A loop glutamate, ringed by basic side chains from the antibody, was the most distinctive residue of this site. It belonged to the CRISPR-associated endoribonuclease Cas2 from Candidatus Saccharibacteria, and the binder was an Fv. All structures and effects described here came from comparing computed models of the interface, and none was measured.

Target sequence: MYIICCYDVASRRNKPVNKLCAAYLQPLQRSVFAGHITERQLMKFQIALAEVIDTEEDTITIFVAANAIHLARWQIGVVARGGTII

Starting design: VH: QVQLVQSGAEVKETGESLNISCKVSGNSLTDRSTSWVRQMPGNGLEWMGRIYPRRSDINYRPSFQGHVTISADKSTSTAYLQWRSLKASDTAMYYCARKARYGDSEGHSSNQLVIWGQGTMVTVSS VL: EIVMTQSPLTLPVTPGAPASISCRSSQSHLLINGIVYLDWYLQKPGQSPQLLIYLISKRASGVPDRFSGSGSGTDFTLKISRVEAEDVGVYYCMQLRPNYDFGQGTRLEIK

Predicted starting complex, target first:
Amino acid sequence: MYIICCYDVASRRNKPVNKLCAAYLQPLQRSVFAGHITERQLMKFQIALAEVIDTEEDTITIFVAANAIHLARWQIGVVARGGTII
Amino acid sequence: QVQLVQSGAEVKETGESLNISCKVSGNSLTDRSTSWVRQMPGNGLEWMGRIYPRRSDINYRPSFQGHVTISADKSTSTAYLQWRSLKASDTAMYYCARKARYGDSEGHSSNQLVIWGQGTMVTVSS
Amino acid sequence: EIVMTQSPLTLPVTPGAPASISCRSSQSHLLINGIVYLDWYLQKPGQSPQLLIYLISKRASGVPDRFSGSGSGTDFTLKISRVEAEDVGVYYCMQLRPNYDFGQGTRLEIK
Repeated sequence: MYIICCYDVASRRNKPVNKLCAAYLQPLQRSVFAGHITERQLMKFQIALAEVIDTEEDTITIFVAANAIHLARWQIGVVARGGTII
Repeated sequence: QVQLVQSGAEVKETGESLNISCKVSGNSLTDRSTSWVRQMPGNGLEWMGRIYPRRSDINYRPSFQGHVTISADKSTSTAYLQWRSLKASDTAMYYCARKARYGDSEGHSSNQLVIWGQGTMVTVSS
Repeated sequence: EIVMTQSPLTLPVTPGAPASISCRSSQSHLLINGIVYLDWYLQKPGQSPQLLIYLISKRASGVPDRFSGSGSGTDFTLKISRVEAEDVGVYYCMQLRPNYDFGQGTRLEIK
């Protein structure tokens, strides 16, 4: 499956949440990661996020698609280079 | 070390007002929300609501909305639970509870109610 | 709001025997893979509640490994592999979303 993970967390949690996202996904833009993930990996990722964040200060939003082909993307400005040349 | 110290037991009559307190020591009141939990005699725990002073955020369980008032005094690090007019059905134990401060309890997430006050017994006679 | 339903409500157990407590959520929304904030609390006689299990299966600090949690979606279980006298009390499941919703409690008794 392909997912997009968006986060808005308190500054003291930004580094651990960013590191966690980078372990499973590629950066798309600031506080936004995306990539292909298995169902088992998604469960581990969600559990780890749930343990780190504070539900009264932070927001995590995950969009799930069966495949990236089901998503259209419109993107302008400086584009992140998540280790892929083209 | 964070502690929650609640005000003492209360014996009241129906129709009286009441204000019970929960003082947070060893930590700032504003860093975390403070929740109130009711336990009626012989019954289970009921979350009543919470206050998060930093965000100016007060949330009530709908069944308690309008019956009680949750407030806080930042200068004294004290949260309050208040009744304008007590009912006999308000006879219960009342706990305040807080989440652990981020980084204070290794192995806990920041969302669990891990710090509890000693409880305040409120008895309301008709 | 979510209604949390526990079973059984009273659980008499012989010392040394296993115990199992069920908790079911009334949650009606579709969830990705059933990951939720589901905790277990113990209230020993005359004490304030204390956290046992968080995030379905993670033991809180100082909790013996004879306590284990499992489940997903709407069905959750707390197990005690060998009940000891100190385990007497009322066990509550609780789900956070975004309010704290406690189950009715299960009173564990030694017979």

Numbering runs sequentially along each chain. Antibody residues carry VH or VL, and all others are the target's. The glutamate was E56, in an acidic loop with D54, T55 and E57 that faced mainly VH. VL lay along the preceding helix, from L42 to E51. Each candidate was compared with the parent sequence, the best design up to that point.

The first candidate, VL N33→R with VL L55→S, was predicted to destabilize the complex. In CDR-L1, the asparagine had rested on M43 and hydrogen-bonded to Q46, whereas arginine reached L42 and formed a salt bridge with E39. In CDR-L2, serine gave up leucine's packing against A50 and E51, a loss the new bridge may not have covered.

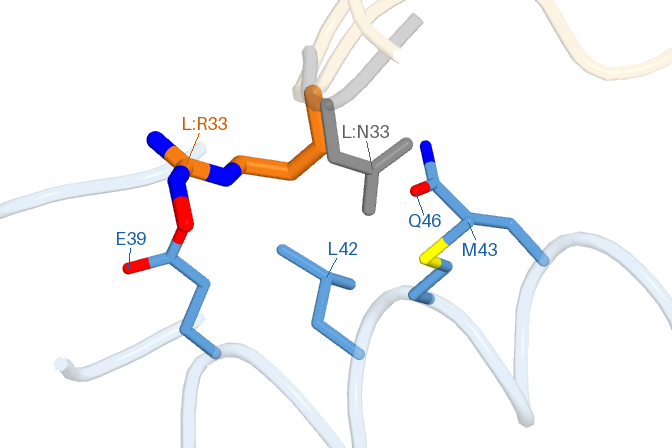
VL N33→R is shown with the old side chain in gray, the new one in orange, and target residues E39, L42, M43 and Q46 in blue. These views use one predicted model apiece and draw its polar contacts as dashes; the text goes by what most predictions agree on, which may be fewer bonds.

VH R54→Y with VH K99→I made a far poorer predicted binder. The arginine, in CDR-H2, had paired with E57, and the lysine, in CDR-H3, with D54 and E56. No reliable pose emerged, but removing both charges from an acidic loop was a plausible cause.

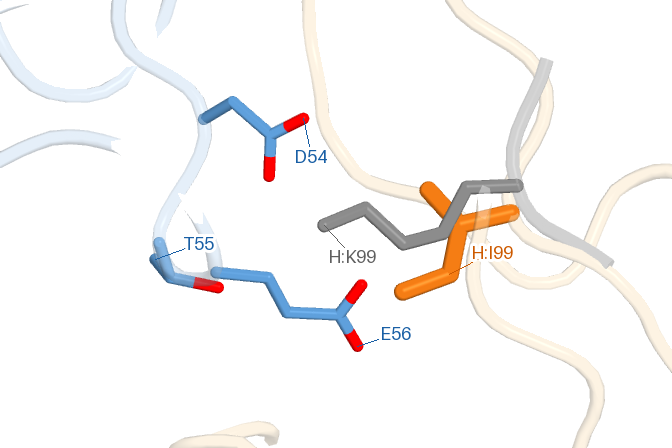
VH K99→I is overlaid on the parent's pose beside D54, T55 and E56.

Combining VL N33→I, VL Y37→K and VL Y100→A was computed to be strongly unfavorable. VL Y37, in CDR-L1, had lain against A50 and T55 and hydrogen-bonded to the A50 backbone, while VL Y100 had no stable contact. The model could not place this candidate convincingly, leaving the cause open.

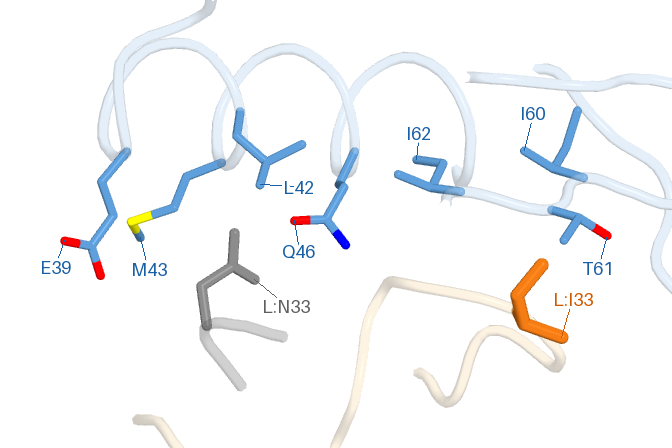
VL N33→I is overlaid on the parent's pose near L42, M43, Q46 and I62.

VH Y52→H with VL Y100→N was unfavorable in the calculation. Histidine in CDR-H2 hydrogen-bonded to E56 but lost the tyrosine's contact with E57, and the salt bridges from VH R50 to E56 and VH K99 to D54 disappeared. The shorter ring may have unsettled the loop contacts, since VL position 100 stayed clear of the target.

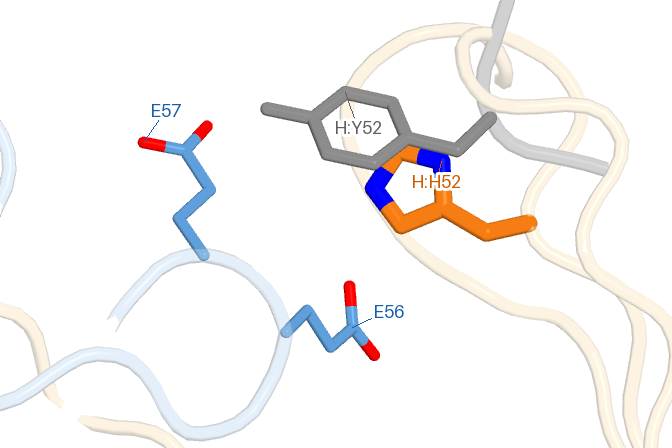
VH Y52→H appears beside E56 and E57.

Together, VH R32→E, VH Y52→W and VL Y37→R were predicted to destabilize the complex severely. The pose was too uncertain to read. VH R32, in CDR-H1, had paired with D54, so a glutamate there might have been repelled, although both tyrosines were replaced as well.

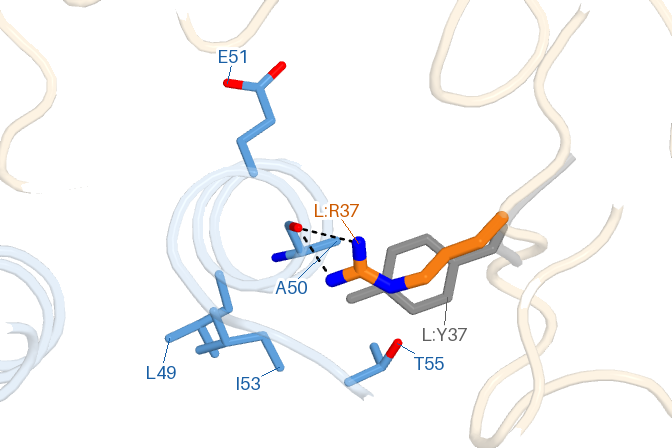
VL Y37→R is drawn near A50, E51, I53 and T55.

The candidate carrying VH N111→V and VL I32→W was a poorer predicted binder. The CDR-H3 asparagine had hydrogen-bonded to T55 and to the backbone of I53 and T55, which valine's side chain cannot do. Tryptophan exchanged V64 for M1 and Q46 while keeping L42, and VH K99 lost hold of E56.

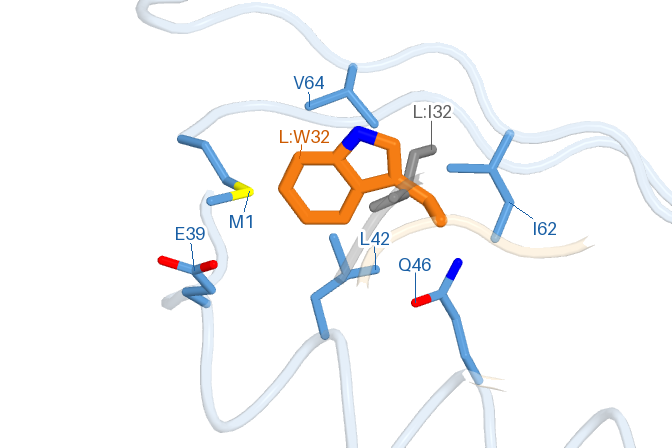
VL I32→W is shown among M1, L42, Q46 and V64.

VH N111→G, VL I35→Q and VL Y37→I were computed to be highly unfavorable. They removed the amide that held the loop backbone, the isoleucine against I47 and the ring over A50. Without a dependable pose, these losses could not be weighed separately.

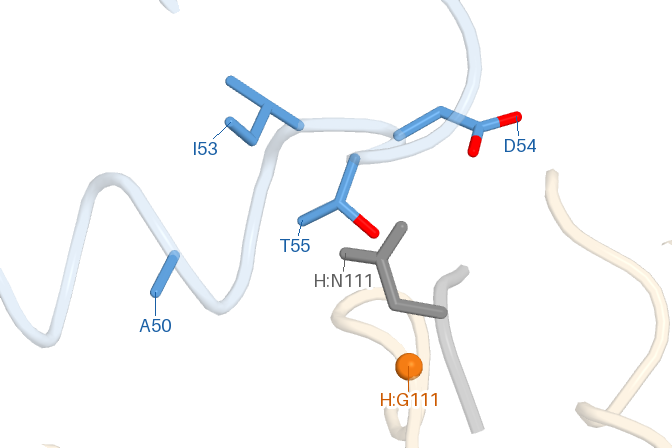
VH N111→G is drawn beside A50, I53, D54 and T55.

VH S109→A with VL Y37→F left predicted stability about unchanged. The serine had only grazed the helix. Phenylalanine kept the packing against A50 and T55, and VH N111 picked up a hydrogen bond to the A50 backbone as the tyrosine's was lost. This suggested that the ring mattered more than its hydroxyl. Neither mutation was kept.

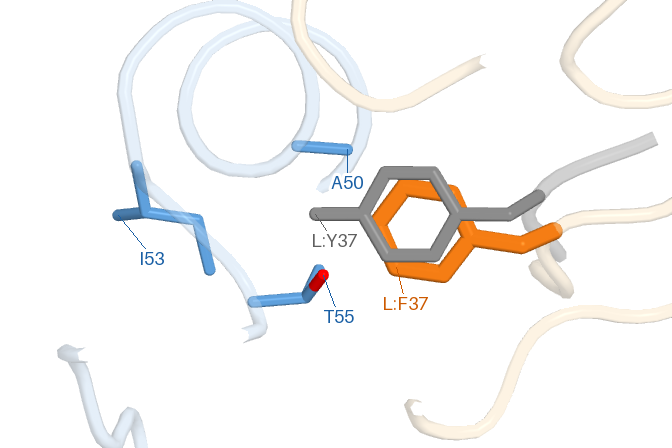
VL Y37→F appears with A50, I53 and T55.

Pairing VL I35→W with VL Y37→V gave a poorer predicted binder. Tryptophan left I47 and spread across Q46, L49, A50, I53 and I60, but valine hardly reached A50, and VL N33 lost M43 and Q46. Bulk at one position apparently did not replace the ring at the other.

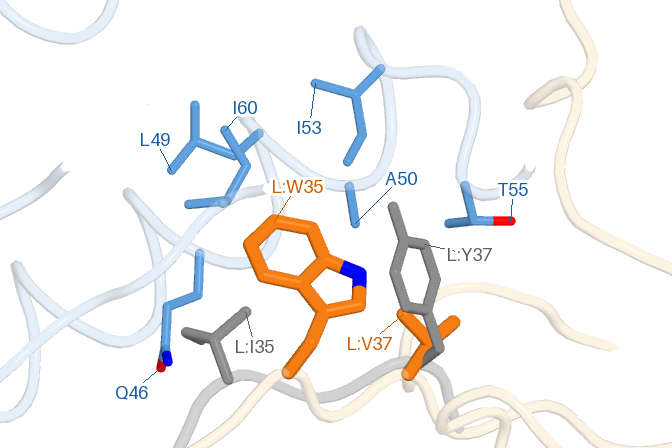
VL I35→W and VL Y37→V are shown near Q46, L49, A50 and T55, with the parent overlaid on the new pose.

VH R50→K with VL L55→M was predicted to stabilize the complex. Lysine in CDR-H2 preserved the salt bridge to E56 and also lay against that residue, while methionine added I47 to leucine's contacts with A50 and E51. Both kept their chemical character and may simply have fitted more closely. This candidate became the parent sequence.

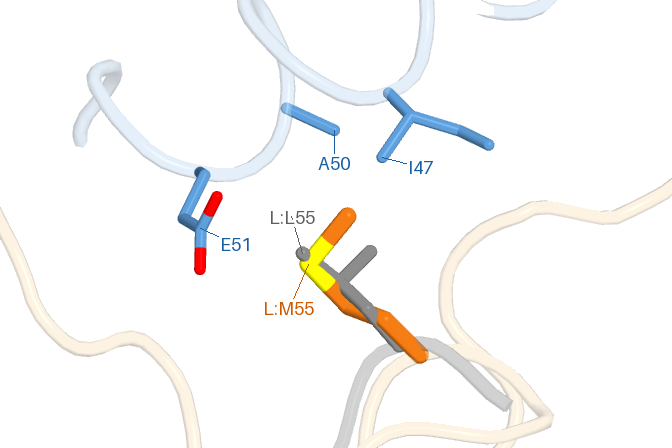
VL L55→M is shown against I47, A50 and E51.

VH R54→K, VL V36→I and VL Y37→T proved unfavorable in the computed comparison. Lysine still paired with E57 but sat near the like charge of R12. In CDR-L1, isoleucine lost valine's contact with I47, and threonine scarcely met A50, so thinner coverage of the helix probably contributed.

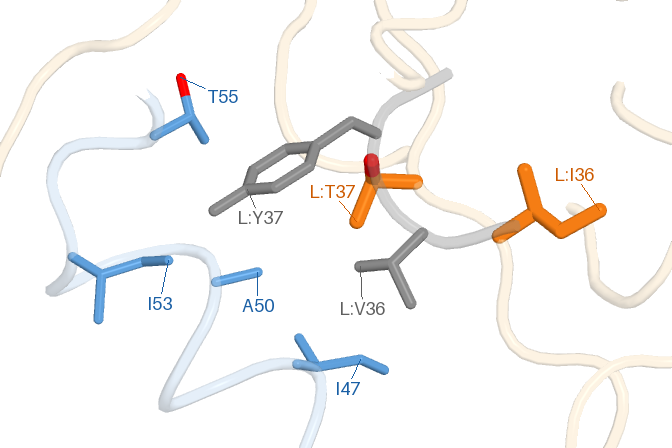
VL Y37→T and VL V36→I appear near I47, A50 and T55.

Predicted stability fell with VH Y52→F, VH Y102→N and VH N111→S. Phenylalanine could not hydrogen-bond to E57, asparagine lost the CDR-H3 tyrosine's contacts with R12 and D54, and serine no longer held I53 or T55. The salt bridges from VH K50 and VH K99 to E56 also vanished, suggesting that these polar contacts supported one another.

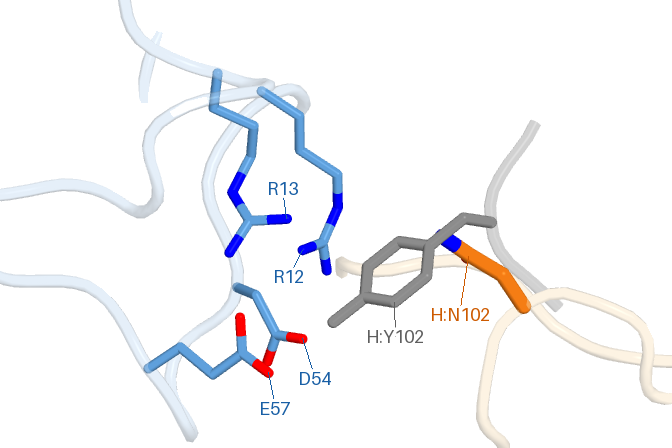
VH Y102→N is drawn with R12, R13, D54 and E57.

VH H108→K, VL N33→L and the reversion VL M55→L produced a better predicted binder. Histidine in CDR-H3 had rested on V52, whereas lysine formed a salt bridge with E51. VL L33 traded asparagine's M43 contact and Q46 hydrogen bond for packing against L42, Q46, I62 and V64, a largely nonpolar patch suited to leucine. VL L55 kept the contacts methionine had made. The new bridge and the new packing could each have helped, and all three mutations passed into the parent sequence.

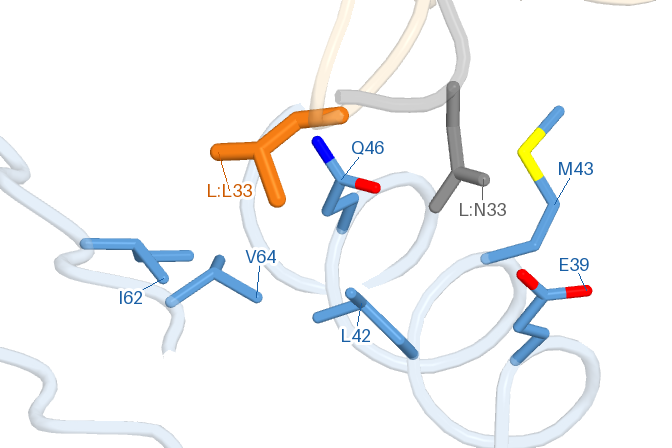
VL N33→L is shown among L42, M43, Q46, I62 and V64.

VH L29→I, VH K99→L and VH Y102→P were computed to be roughly neutral. VH position 29 made no stable contact either way. Leucine lost lysine's salt bridges to D54 and E56, and proline lost the hydrogen bond to D54. New bridges from VH R32 to E56 and VH R55 to E57 may have compensated. The parent sequence was retained.

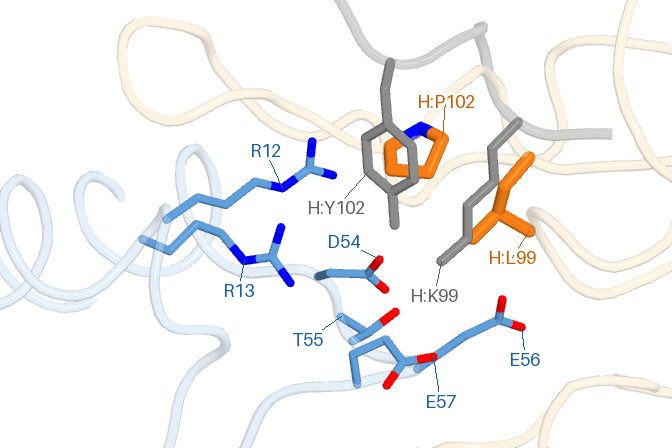
VH K99→L and VH Y102→P appear beside D54, T55, E56 and E57.

With VH Y52→S and VH S109→K, the candidate was a much poorer predicted binder. Serine lost the tyrosine's bond to E57 and most of its contact with E56. In this parent, VH S109 had nestled against I53 and D54 and hydrogen-bonded to the backbone of E51 and V52. Lysine, perhaps too long for that space, only brushed E51, and the VH K108 salt bridge broke.

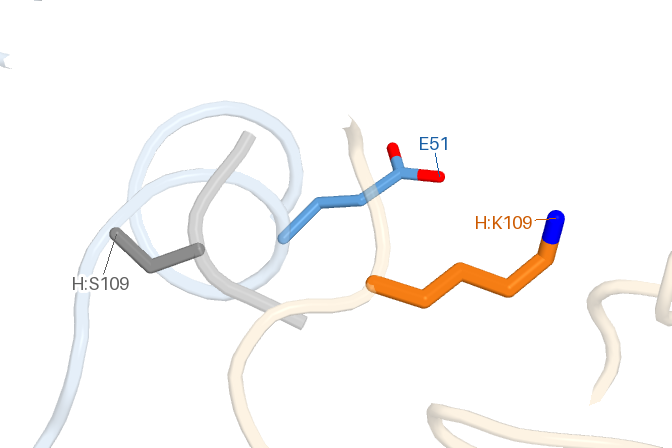
VH S109→K is shown near E51, with the parent overlaid on the new pose.

A large destabilization was predicted for VH Y52→F, VH Y102→I and VL Y37→P. The first two removed hydrogen bonds to E57 and D54, and proline kept only a trace of contact with A50. The VH lysines also lost packing against E56 and E51, consistent with loosening along both loop and helix.

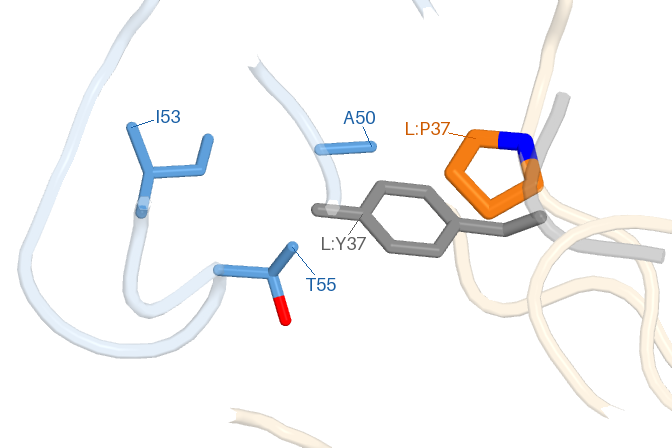
VL Y37→P is drawn beside A50, I53 and T55.

VH N111→L, VL I32→L and VL Y37→G were computed to be very unfavorable. VH L111 touched A50 and T55 but offered none of the amide's hydrogen bonds, and glycine withdrew from that surface entirely. VL L32 slipped off V64, and VH K50 lost E56. Nonpolar contact alone seemed insufficient at the start of the loop.

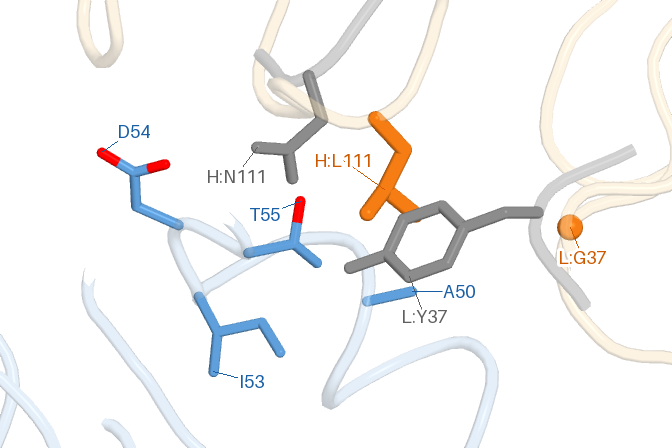
VH N111→L and VL Y37→G appear with A50, I53, D54 and T55.

VH Y102→N with VL L55→P was predicted to destabilize the complex. Asparagine lost the hydrogen bond to D54, and proline kept E51 but uncovered I47 and A50. Since an earlier candidate had tolerated losing that tyrosine, the reduced helix packing was the likelier cause, though it was not isolated.

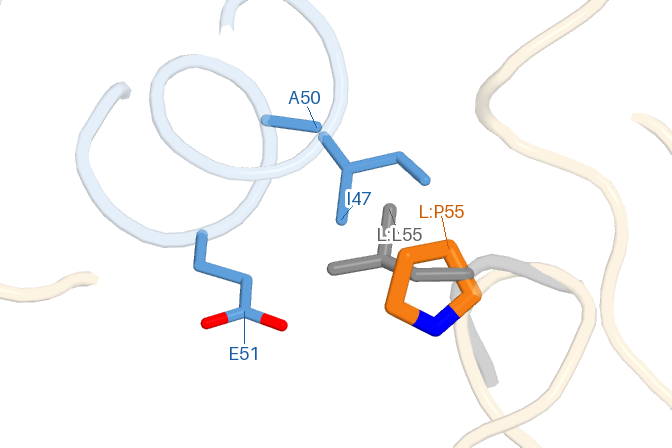
VL L55→P is shown beside I47, A50 and E51.

The best design overall differed from the start by VH R50→K, VH H108→K and VL N33→L. It was a better predicted binder than the start, with an interface modelled at moderate confidence.

Final design: VH: QVQLVQSGAEVKETGESLNISCKVSGNSLTDRSTSWVRQMPGNGLEWMGKIYPRRSDINYRPSFQGHVTISADKSTSTAYLQWRSLKASDTAMYYCARKARYGDSEGKSSNQLVIWGQGTMVTVSS VL: EIVMTQSPLTLPVTPGAPASISCRSSQSHLLILGIVYLDWYLQKPGQSPQLLIYLISKRASGVPDRFSGSGSGTDFTLKISRVEAEDVGVYYCMQLRPNYDFGQGTRLEIK

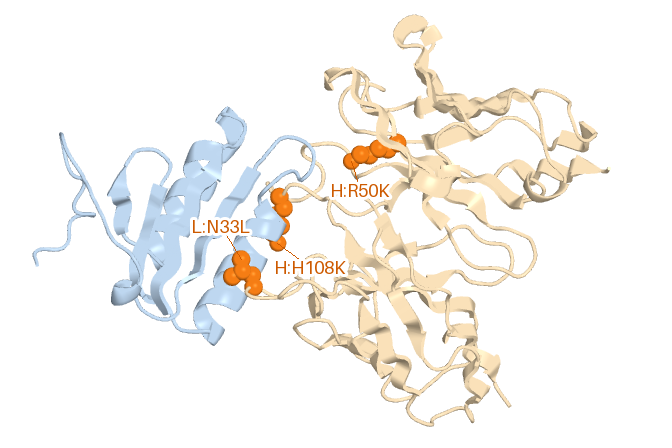
The whole final complex is shown with the target in pale blue, the binder in pale orange and the side chains that differ from the start as orange spheres.

Because mutations always came in groups, the predictions favored a pattern more firmly than any single residue. At the acidic loop, they favored positive side chains: VH R32 at D54, VH K50 at E56 and VH R54 at E57. VH K99 appeared replaceable when neighboring arginines took over. The favored designs also kept tyrosine at VH 52 for E56 and E57, asparagine at VH 111 for I53 and T55, and a small serine at VH 109 against the backbone.

Along the helix, the predictions favored an aromatic ring at VL 37 over A50 and T55, leucine or methionine at VL 55 over I47 and A50, and leucine at VL 33 against L42, I62 and V64. Lysines at VH 108 and VL 58 met E51. The changes to avoid were those that recurred in poorer predicted binders: removing the ring at VL 37, replacing VH Y52 or VH N111, and shortening VL 55.